Notebook: a heavy-chain and light-chain pair against a Rap1a immunity protein domain

The surface covered by the binder is a face of helices and loops, rich in lysine and arginine but broken by nonpolar patches. It belongs to a Rap1a immunity protein domain-containing protein from Alphaproteobacteria, and the sequence below may be one domain of it. The binder is an antibody Fv. Every effect reported here rests on how a structure prediction model judged the interface; structures and outcomes alike were computed, not measured.

Target sequence: MTATRSAFAALIGLAGLAAAPSPAGAGDVFLLGDKLYKTCVQDPDFCQGYVSGVADVMFGTEAPILGSRACPKAGTTIGDAAAAAVEWMGKNPKRLKFTAYSVVAVALGESFPCE
Starting binder, heavy chain then light chain: VH: DVQLQESGPSLVKPSQTLSLTCSVTGDSITKGEWSWIRKFPGNRLEYMGYVFYKIIIFYNPSLKSRISITRDTSKNQYYLDLNSVTTEDTATYYCANTDEDYWGQGTLVTVSA VL: DIVLTQSPATLSVTPGNSVSLSCRASQSVEKLLHWYQQKSHESPRLLIKYATELQSGIPSRFSGSGSGTDFTLSINSVETEDFGMYFCQQDYGASLTFGGGTKLEIK

Computed backbone of the complex, before any changes:
């Protein structure tokens, strides 16, 4: 169970908010955005693996994740996706209190926008 | 040329529900953060709540169960419902996307018997 | 809630002079603090994001500094269009909060 520092007072912890926790079902996730971002700095191979998992869903199926949709150009690599996600997270630190997969989904959608 | 426009009543009686609509043109409300913010007499601002993609709906704890923010993506509109209003809810209400710094013009809502 | 205390409440200045506006947070918000300007009868306008990032279209006489609990908005050589309200806002906590504002007015 992650004891999260998330500014969402119970992103997973449930305190102080009228709204439900971030993810449906109120369950824990393995990673929040802030932990992923720090891990991306320290362990690029883990970062690439995590990001590629989200990218496989979004790029491969062209399905949105939580309302974020990505349209990568032909030739986009897993490395391109990981680099884009890390850059986005660095420029959007207020979003790192959300779950890691949702942060990556937004990062990929904004970095590879659909026209 | 993104535009946000608040609409709804300018006068609401105590104990009623205040309902406002934000109509958005030039951008899709399915992406990004869409907020309600109010300014009280005396120039105090309060961040009432927001929706961010389909990831989260956030409500200010001071509003607890009185507030609801919903969306109709087919109309590209999002809504504020504030239940059980009192005269302390008199304020200018703004809809906004604060990431892009898009704001509506604001609508004054007076709660008075 | 994270309380943001702005000081002074009112700042009178002659155009051409420089000023600094203070925002103090009740706990660290790291760099997740933003500055807004609101003139009479207008919607707020974002000036500075993440404590120091000047927004596109905002004059370079505006700058921001600080991290943690102490933040400053500086206006070098105030111009007449700069008069109005200034608010800080934090994005660190579960609840997003604004400071009480500083009114910048002509001396």
């Amino acid at each position: 169970m992650t004891a999260t520092r998330s500014a969402f007072a119970a992103l997973i912890g449930l305190a102080g908010l009228a709204a439900a926790p971030s993810p449906a079902g109120a369950g824990d996730v393995f990673l929040l955005g802030d932990k992923l971002y720090k891990t991306c700095v320290q362990d690029p191979d883990f970062c690439q693996g995590y990001v590629s998992g989200v990218a496989d869903v979004m790029f491969g199926t062209e399905a949105p994740i939580l309302g974020s949709r990505a349209c990568p150009k032909a030739g986009t690599t897993i490395g391109d996706a990981a680099a884009a996600a890390v850059e986005w997270m660095g420029k959007n630190p207020k979003r790192l209190k959300f779950t890691a997969y949702s942060v990556v989904a937004v990062a990929l959608g904004e970095s590879f926008p659909c026209e | 040329d993104v535009q946000l426009q608040e609409s709804g009543p300018s006068l609401v009686k105590p104990s009623q529900t205040l309902s406002l609509t934000c109509s958005v043109t030039g951008d899709s409300i399915t992406k990004g953060e869409w907020s309600w913010i109010r300014k009280f007499p005396g120039n105090r601002l309060e961040y009432m709540g927001y929706v961010f993609y389909k990831i989260i709906i956030f409500y200010n704890p001071s509003l607890k169960s009185r507030i609801s923010i919903t969306r109709d993506t087919s109309k590209n509109q999002y809504y504020l419902d504030l239940n059980s209003v009192t005269t302390e809810d008199t304020a200018t209400y703004y809809c906004a996307n604060t990431d892009e710094d898009y704001w509506g013009q604001g609508t004054l809502v007076t709660v008075s018997a | 809630d994270i309380v943001l205390t702005q000081s002074p409440a009112t700042l009178s200045v002659t155009p051409g002079n420089s000023v600094s506006l203070s925002c103090r947070a009740s706990q660290s918000v790291e760099k997740l603090l933003h500055w807004y300007q609101q003139k009479s009868h207008e919607s707020p306008r974002l000036l500075i994001k993440y404590a120091t990032e000047l927004q596109s279209g905002i004059p370079s006489r505006f700058s921001g500094s600080g991290s943690g609990t102490d933040f400053t908005l500086s206006i070098n050589s105030v111009e007449t269009e700069d008069f109005g309200m200034y608010f800080c806002q934090q994005d660190y906590g579960a609840s997003l909060t604004f400071g009480g504002g500083t009114k910048l007015e002509i001396k």

Residues are numbered sequentially along each chain. In the starting model, heavy-chain E33 and D99 formed salt bridges with target R95, and D99 also paired with target K94. Heavy-chain F52, Y53, K54, I55 and I56 covered target L66, G67, S68, R95, F98, S102 and V106, and Y53 hydrogen-bonded to target E110. Light-chain L32 and Y50 lay against target P93 and K94, D91 formed a salt bridge with K94, and the backbones of D91 and G93 hydrogen-bonded to target K97. This was the first working design.

The first design combined heavy-chain I55→R with light-chain Y50→S and Y92→W. Its entry listed the predicted effect on binding as strongly unfavorable, and the working design stayed. I55 had rested on target L66 and S102, and Y50 on P93 and K94; the variant could not be placed reliably. Arginine probably suited I55's partly nonpolar site poorly, though the three effects cannot be separated.

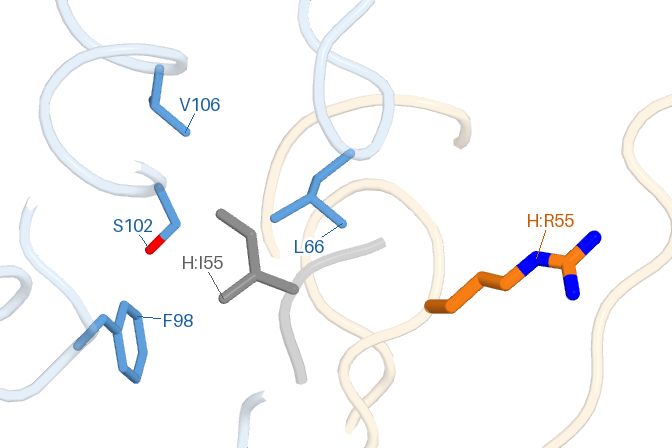
Heavy-chain I55→R, with the old side chain gray, the new one orange and target L66, F98, S102 and V106 blue. Here and below, any dashes link polar atoms that lie close in one sampled model; the text goes by what most predictions agree on, which may be fewer bonds.

The next design joined heavy-chain T30→V with light-chain E30→P and D91→R. There was reason to expect much weaker binding to the target, so it was set aside. T30 and E30 had contributed little or nothing, whereas D91 had paired with target K94. Arginine there would put like charges together, a likely problem, but no trustworthy pose emerged to show it.

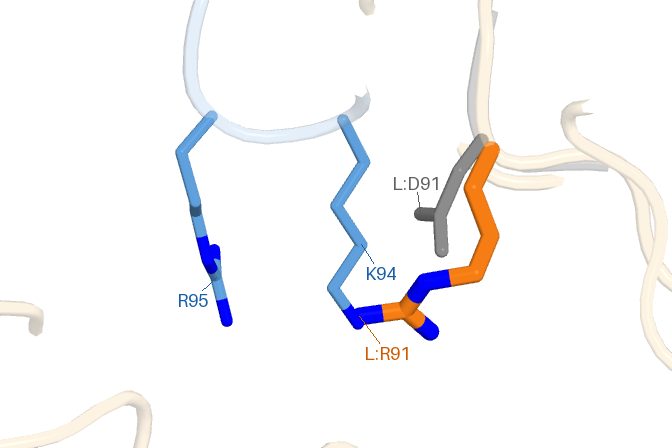
Light-chain D91→R beside target K94 and R95.

A single substitution followed, heavy-chain D99→S. What it did to predicted binding, relative to the working design, was reduce it greatly, and D99 was kept. The aspartate had formed salt bridges with target K94 and R95. Serine carries no charge to replace them, which probably explains much of the loss, although the variant's own contacts could not be read with confidence.

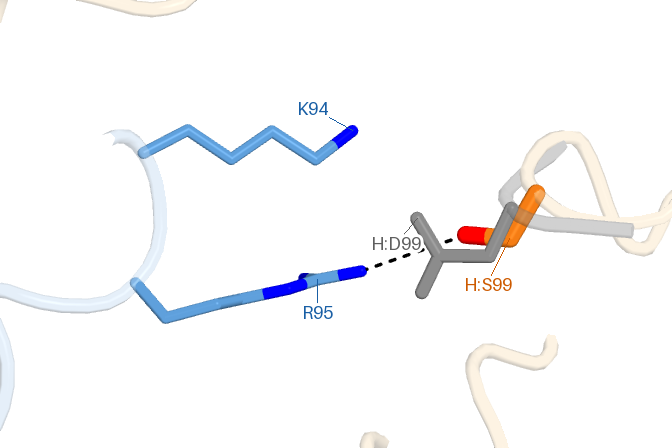
Heavy-chain D99→S beside target K94 and R95.

Heavy-chain K54→Y was then combined with light-chain L32→M and Y50→L. Against the working design, this variant likely lost on binding by a wide predicted margin and went no further. K54 had touched target L66 and G67 and shared a backbone-to-backbone hydrogen bond with L66; L32 and Y50 had both covered P93 and K94. With no dependable model of the new interface, the loss could not be assigned to any one substitution.

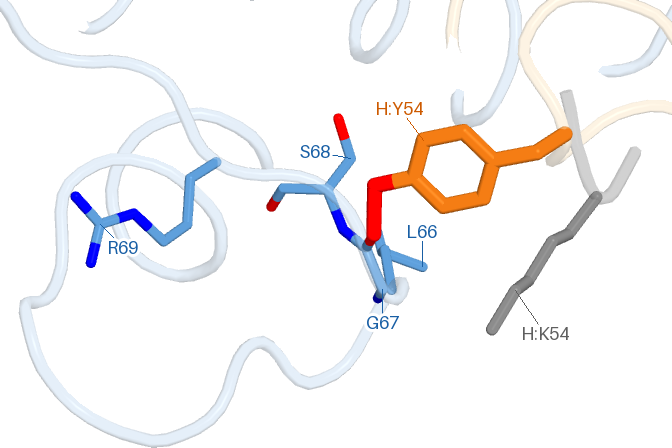
Heavy-chain K54→Y near target L66, G67, S68 and R69.

The following design carried heavy-chain K54→D with light-chain Y92→K and A94→I. It seemed, by prediction, to bind the target more strongly than the working design, and it became the new one. I94 now lay against target K97 and F98, where A94 had made only a slight contact with F8. D54 touched L66 and G67 lightly, and K92 still only grazed K97. The larger nonpolar I94 may have helped, but the pose also shifted and the substitutions were not tested apart.

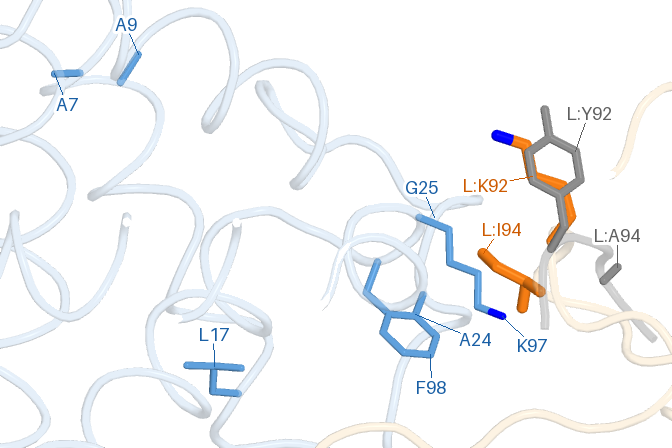
Light-chain A94→I and Y92→K near target A7, A9, L17, A24, G25, K97 and F98.

Heavy-chain D99→G came next, with light-chain G93→I and L96→V. The entry listed a strongly unfavorable predicted effect on binding, and the design was dropped. D99 had bridged target K94 and R95, and the G93 backbone had hydrogen-bonded to K97. Glycine, like serine earlier, removes the negative charge at position 99, a plausible cause of harm, but two other changes came with it and the pose was unreliable.

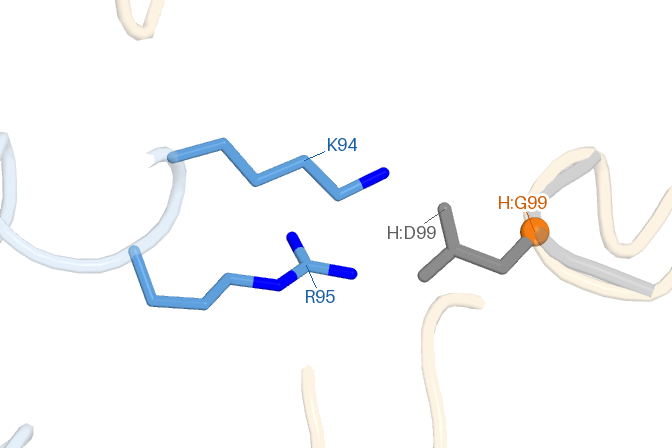
Heavy-chain D99→G beside target K94 and R95.

Heavy-chain K31→P, Y53→R and I56→F were then tried together. There was reason to expect binding neither stronger nor weaker than before, so the working design stayed. R53 replaced tyrosine's hydrogen bond to target E110 with a salt bridge and also bonded to the backbones of R69 and G109. F56 spread over R95, F98, S102, V103 and V106. Contacts by heavy-chain Y50 and F52 with F98 disappeared, so gains and losses may have offset one another.

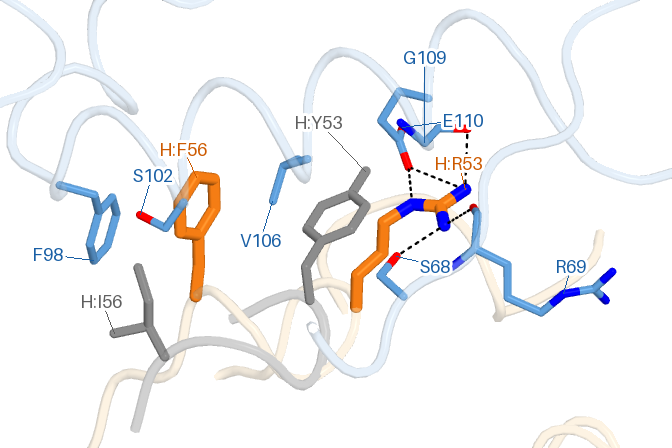
Heavy-chain I56→F and Y53→R near target S68, R69, F98, S102, V106, G109 and E110.

The next design held heavy-chain F52→Y, I56→A and T98→N. What it did to predicted binding, relative to the working design, was improve it, and all three substitutions were carried forward. Y52 kept its contact with target R95 and F98 but gave up V106; A56 kept F98 and gave up S102; N98 lightly touched K94. In the shifted pose, D54 regained the backbone-to-backbone hydrogen bond with L66 and Y53 reached G67 and S68. Alanine's smaller size may have eased that shift, though this was not isolated.

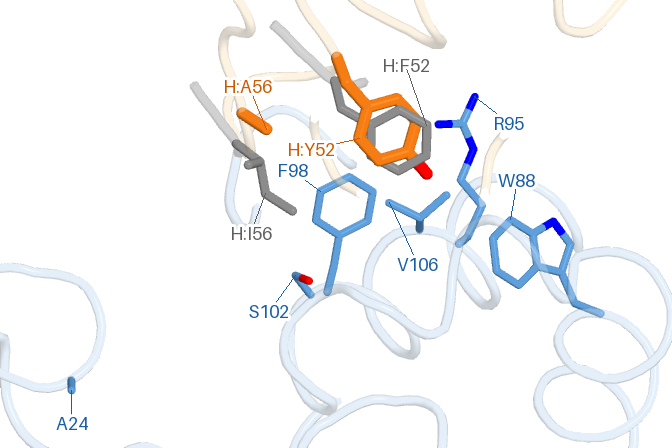
Heavy-chain F52→Y and I56→A near target A24, W88, R95, F98, S102 and V106.

Heavy-chain Y50→R and Y52→F were paired with light-chain L96→F. Against the working design, the variant likely lost on binding, again by a large predicted margin, and was not kept. Y50 and L96 had made only slight contacts, with target F98 and K97, while Y52 had covered R95 and F98. A positive R50 on so basic a surface may have been unwelcome, but the model gave no settled pose to test that.

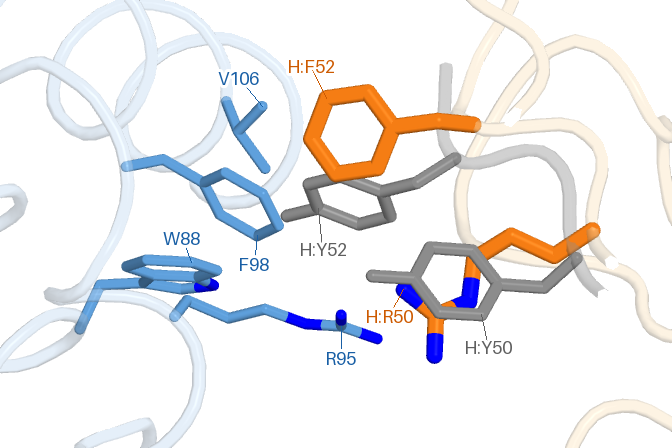
Heavy-chain Y52→F and Y50→R near target W88, R95, F98 and V106.

Light-chain D91→G was then tested alone. It seemed that this variant bound the target far less strongly than the working design, as predicted, and D91 remained. The aspartate had formed salt bridges with target K94 and K97, besides a backbone hydrogen bond to K97. Glycine could still offer a backbone but no charge, so the missing negative charge is the likely weakness; the variant's placement was too uncertain to confirm it.

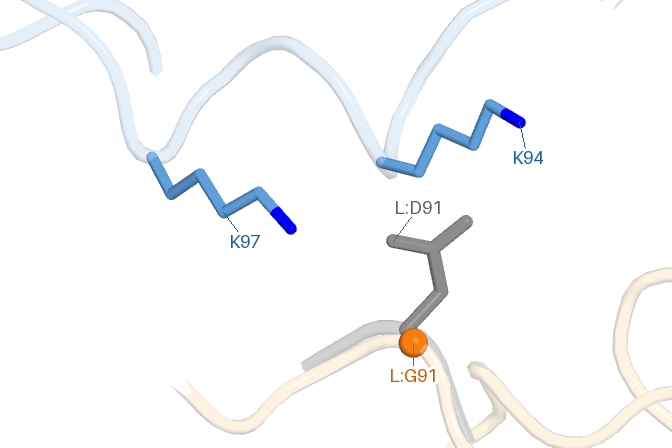
Light-chain D91→G beside target K94 and K97.

Heavy-chain Y50→I and D54→Q were joined with light-chain I94→W. The entry listed their predicted effect on binding as strongly unfavorable, and none was retained. D54 had bonded to target L66 and G67, I94 had rested on K97, and Y50 had lightly touched F98. Tryptophan's greater bulk may have been hard to fit, but without a credible pose the blame stays shared.

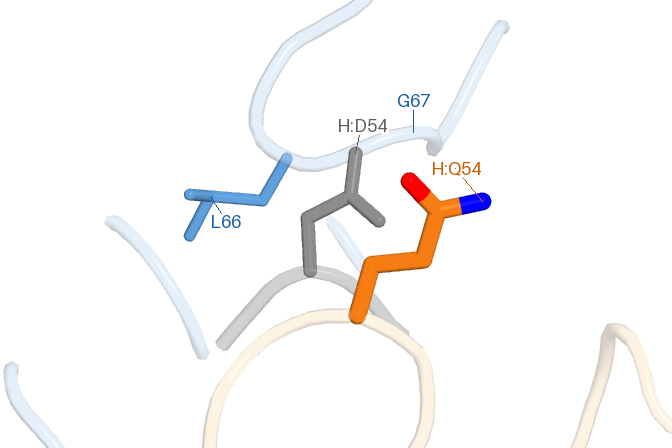
Heavy-chain D54→Q beside target L66 and G67.

A lone change came next, heavy-chain E33→L. There was reason to expect it to make binding to the target stronger, and it entered the working design. E33 had both touched and formed a salt bridge with target R95; L33 kept only the contact. Heavy-chain N98 gained hydrogen bonds to K94 and Y50 rested on F98, while heavy-chain D99 and light-chain D91 lost their salt bridges with K94. The nonpolar leucine apparently suited this spot better than a charge, despite the lost pairing.

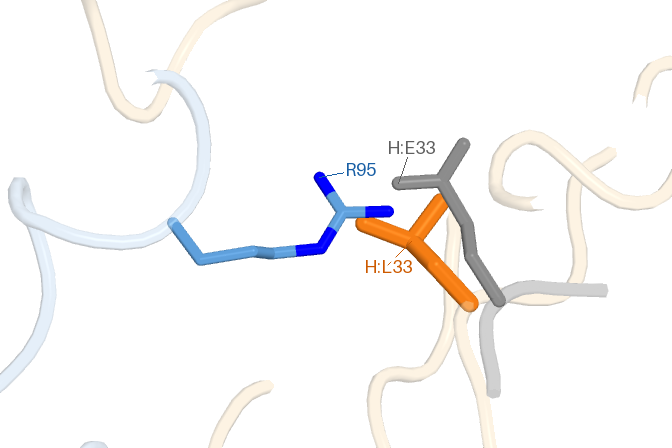
Heavy-chain E33→L beside target R95.

Heavy-chain Y52→I and D99→Y were combined with light-chain D91→Y. What this did to predicted binding, relative to the working design, was reduce it severely, and the design was abandoned. D99 had paired with target R95 and D91 with K97, while Y52 had covered R95 and F98. Losing two negative charges on a basic surface is a likely cause, though the variant had no firm pose and Y52→I may also have mattered.

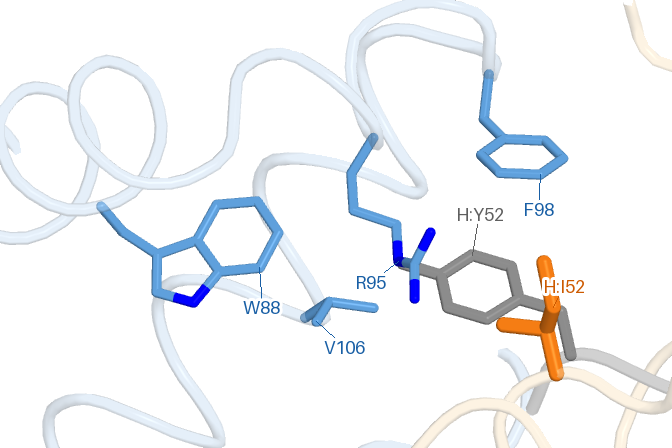
Heavy-chain Y52→I near target W88, R95, F98 and V106.

The next trio was heavy-chain D54→G with light-chain L32→I and Y50→S. Against the working design, it likely lost on binding, with a large predicted drop, and was rejected. I32 still covered target P93 and K94, but S50 touched nothing steadily. G54 kept its backbone bond to L66 without the side-chain contact, and N98 lost its hydrogen bonds to K94 and R95. The small S50 probably left P93 and K94 less covered, one possible contributor among three changes.

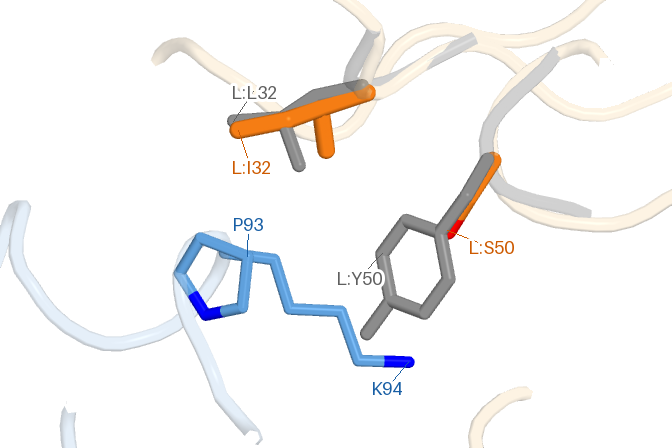
Light-chain L32→I and Y50→S beside target P93 and K94.

Heavy-chain L33→Q was tested alone. It seemed to bind the target far less strongly than the working design, by prediction, and L33 stayed. Q33 formed a hydrogen bond to target R95 in place of leucine's nonpolar contact. D99 regained a salt bridge with K94, but Y53 lost S68, D54 lost its backbone bond to L66, and A56 lost F98. A polar side chain appears to suit this position poorly, even with a new bond.

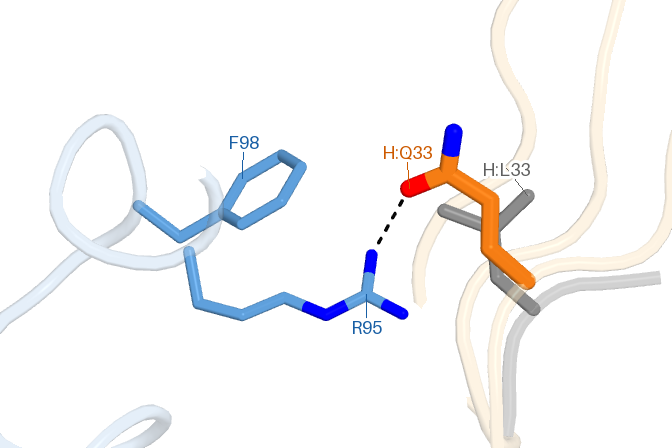
Heavy-chain L33→Q beside target R95 and F98.

Heavy-chain Y53→R returned, now with light-chain L32→I and Y50→S. The entry listed the predicted effect on binding as plainly unfavorable, so the working design held. R53 exchanged the hydrogen bond to target E110 for a salt bridge and lost contact with S68. S50 again left P93 and K94, while I32 still covered them. R53 had been tolerated in another combination, so the lost light-chain contact may have counted here, but that was not isolated.

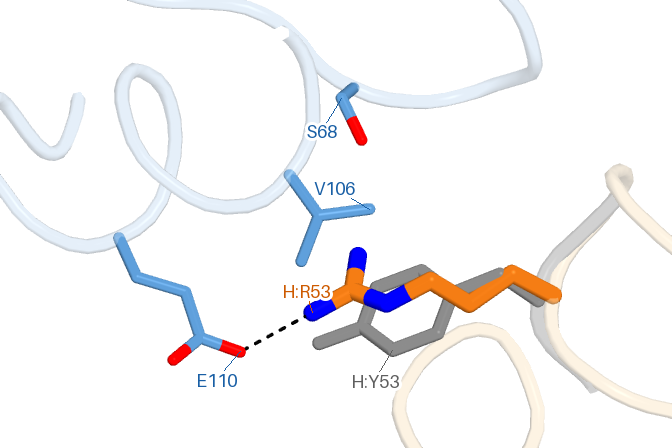
Heavy-chain Y53→R near target S68, V106 and E110.

Heavy-chain Y50→D was joined with light-chain L32→R and D91→Q. There was reason to expect much weaker binding to the target, and the design was not adopted. Y50 had rested on target F98, L32 on P93 and K94, and D91 had paired with K97. Putting R32 near K94 while removing D91's negative charge probably worked against this basic surface, though no reliable pose showed how.

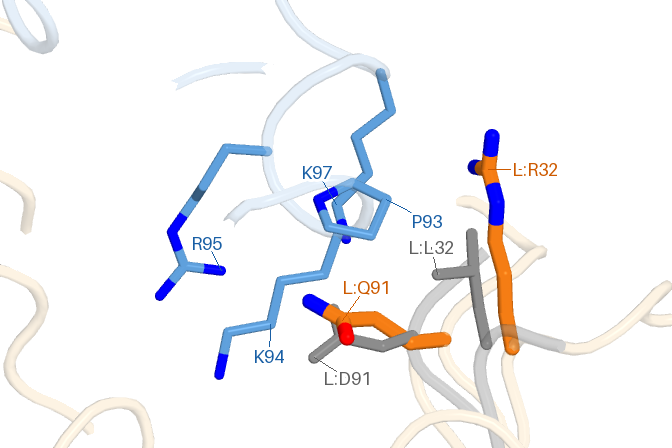
Light-chain D91→Q and L32→R near target P93, K94, R95 and K97.

The last working design was therefore the best overall, predicted to bind far better than the start, with moderate confidence in its modelled interface. It carried heavy-chain E33→L, F52→Y, K54→D, I56→A and T98→N, and light-chain Y92→K and A94→I.

Final binder, heavy chain then light chain: VH: DVQLQESGPSLVKPSQTLSLTCSVTGDSITKGLWSWIRKFPGNRLEYMGYVYYDIAIFYNPSLKSRISITRDTSKNQYYLDLNSVTTEDTATYYCANNDEDYWGQGTLVTVSA VL: DIVLTQSPATLSVTPGNSVSLSCRASQSVEKLLHWYQQKSHESPRLLIKYATELQSGIPSRFSGSGSGTDFTLSINSVETEDFGMYFCQQDKGISLTFGGGTKLEIK

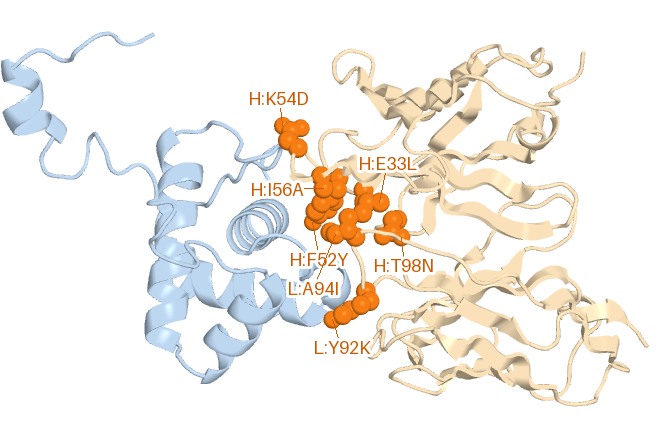
The whole final complex, with the target pale blue, the binder pale orange and the side chains that differ from the start as orange spheres.

What this target wants, so far as the predictions favor anything, is negative charge at two places on its basic surface. Heavy-chain D99 faces R95 and light-chain D91 faces K94 and K97; each was sharply worse when neutralized alone, and every other replacement there fell in a losing combination. Heavy-chain position 33 favors a nonpolar leucine against R95 over glutamate or glutamine, so not every site near a positive charge wants a charged or polar partner.

The remaining lessons are softer, because the changes came in groups. The predictions favor keeping aromatic Y50 and Y52 on the heavy chain near F98, and Y50 on the light chain over P93 and K94. Heavy-chain D54 by L66 and G67, A56 by F98 and N98 by K94 and R95 all belong to the best design, as does light-chain I94 by K97 and F98. Heavy-chain Y53 can apparently give way to arginine near E110 without gain. What to avoid, above all, is losing the acids at heavy-chain 99 and light-chain 91; adding positive charge beside the target's lysines and arginines also looks risky.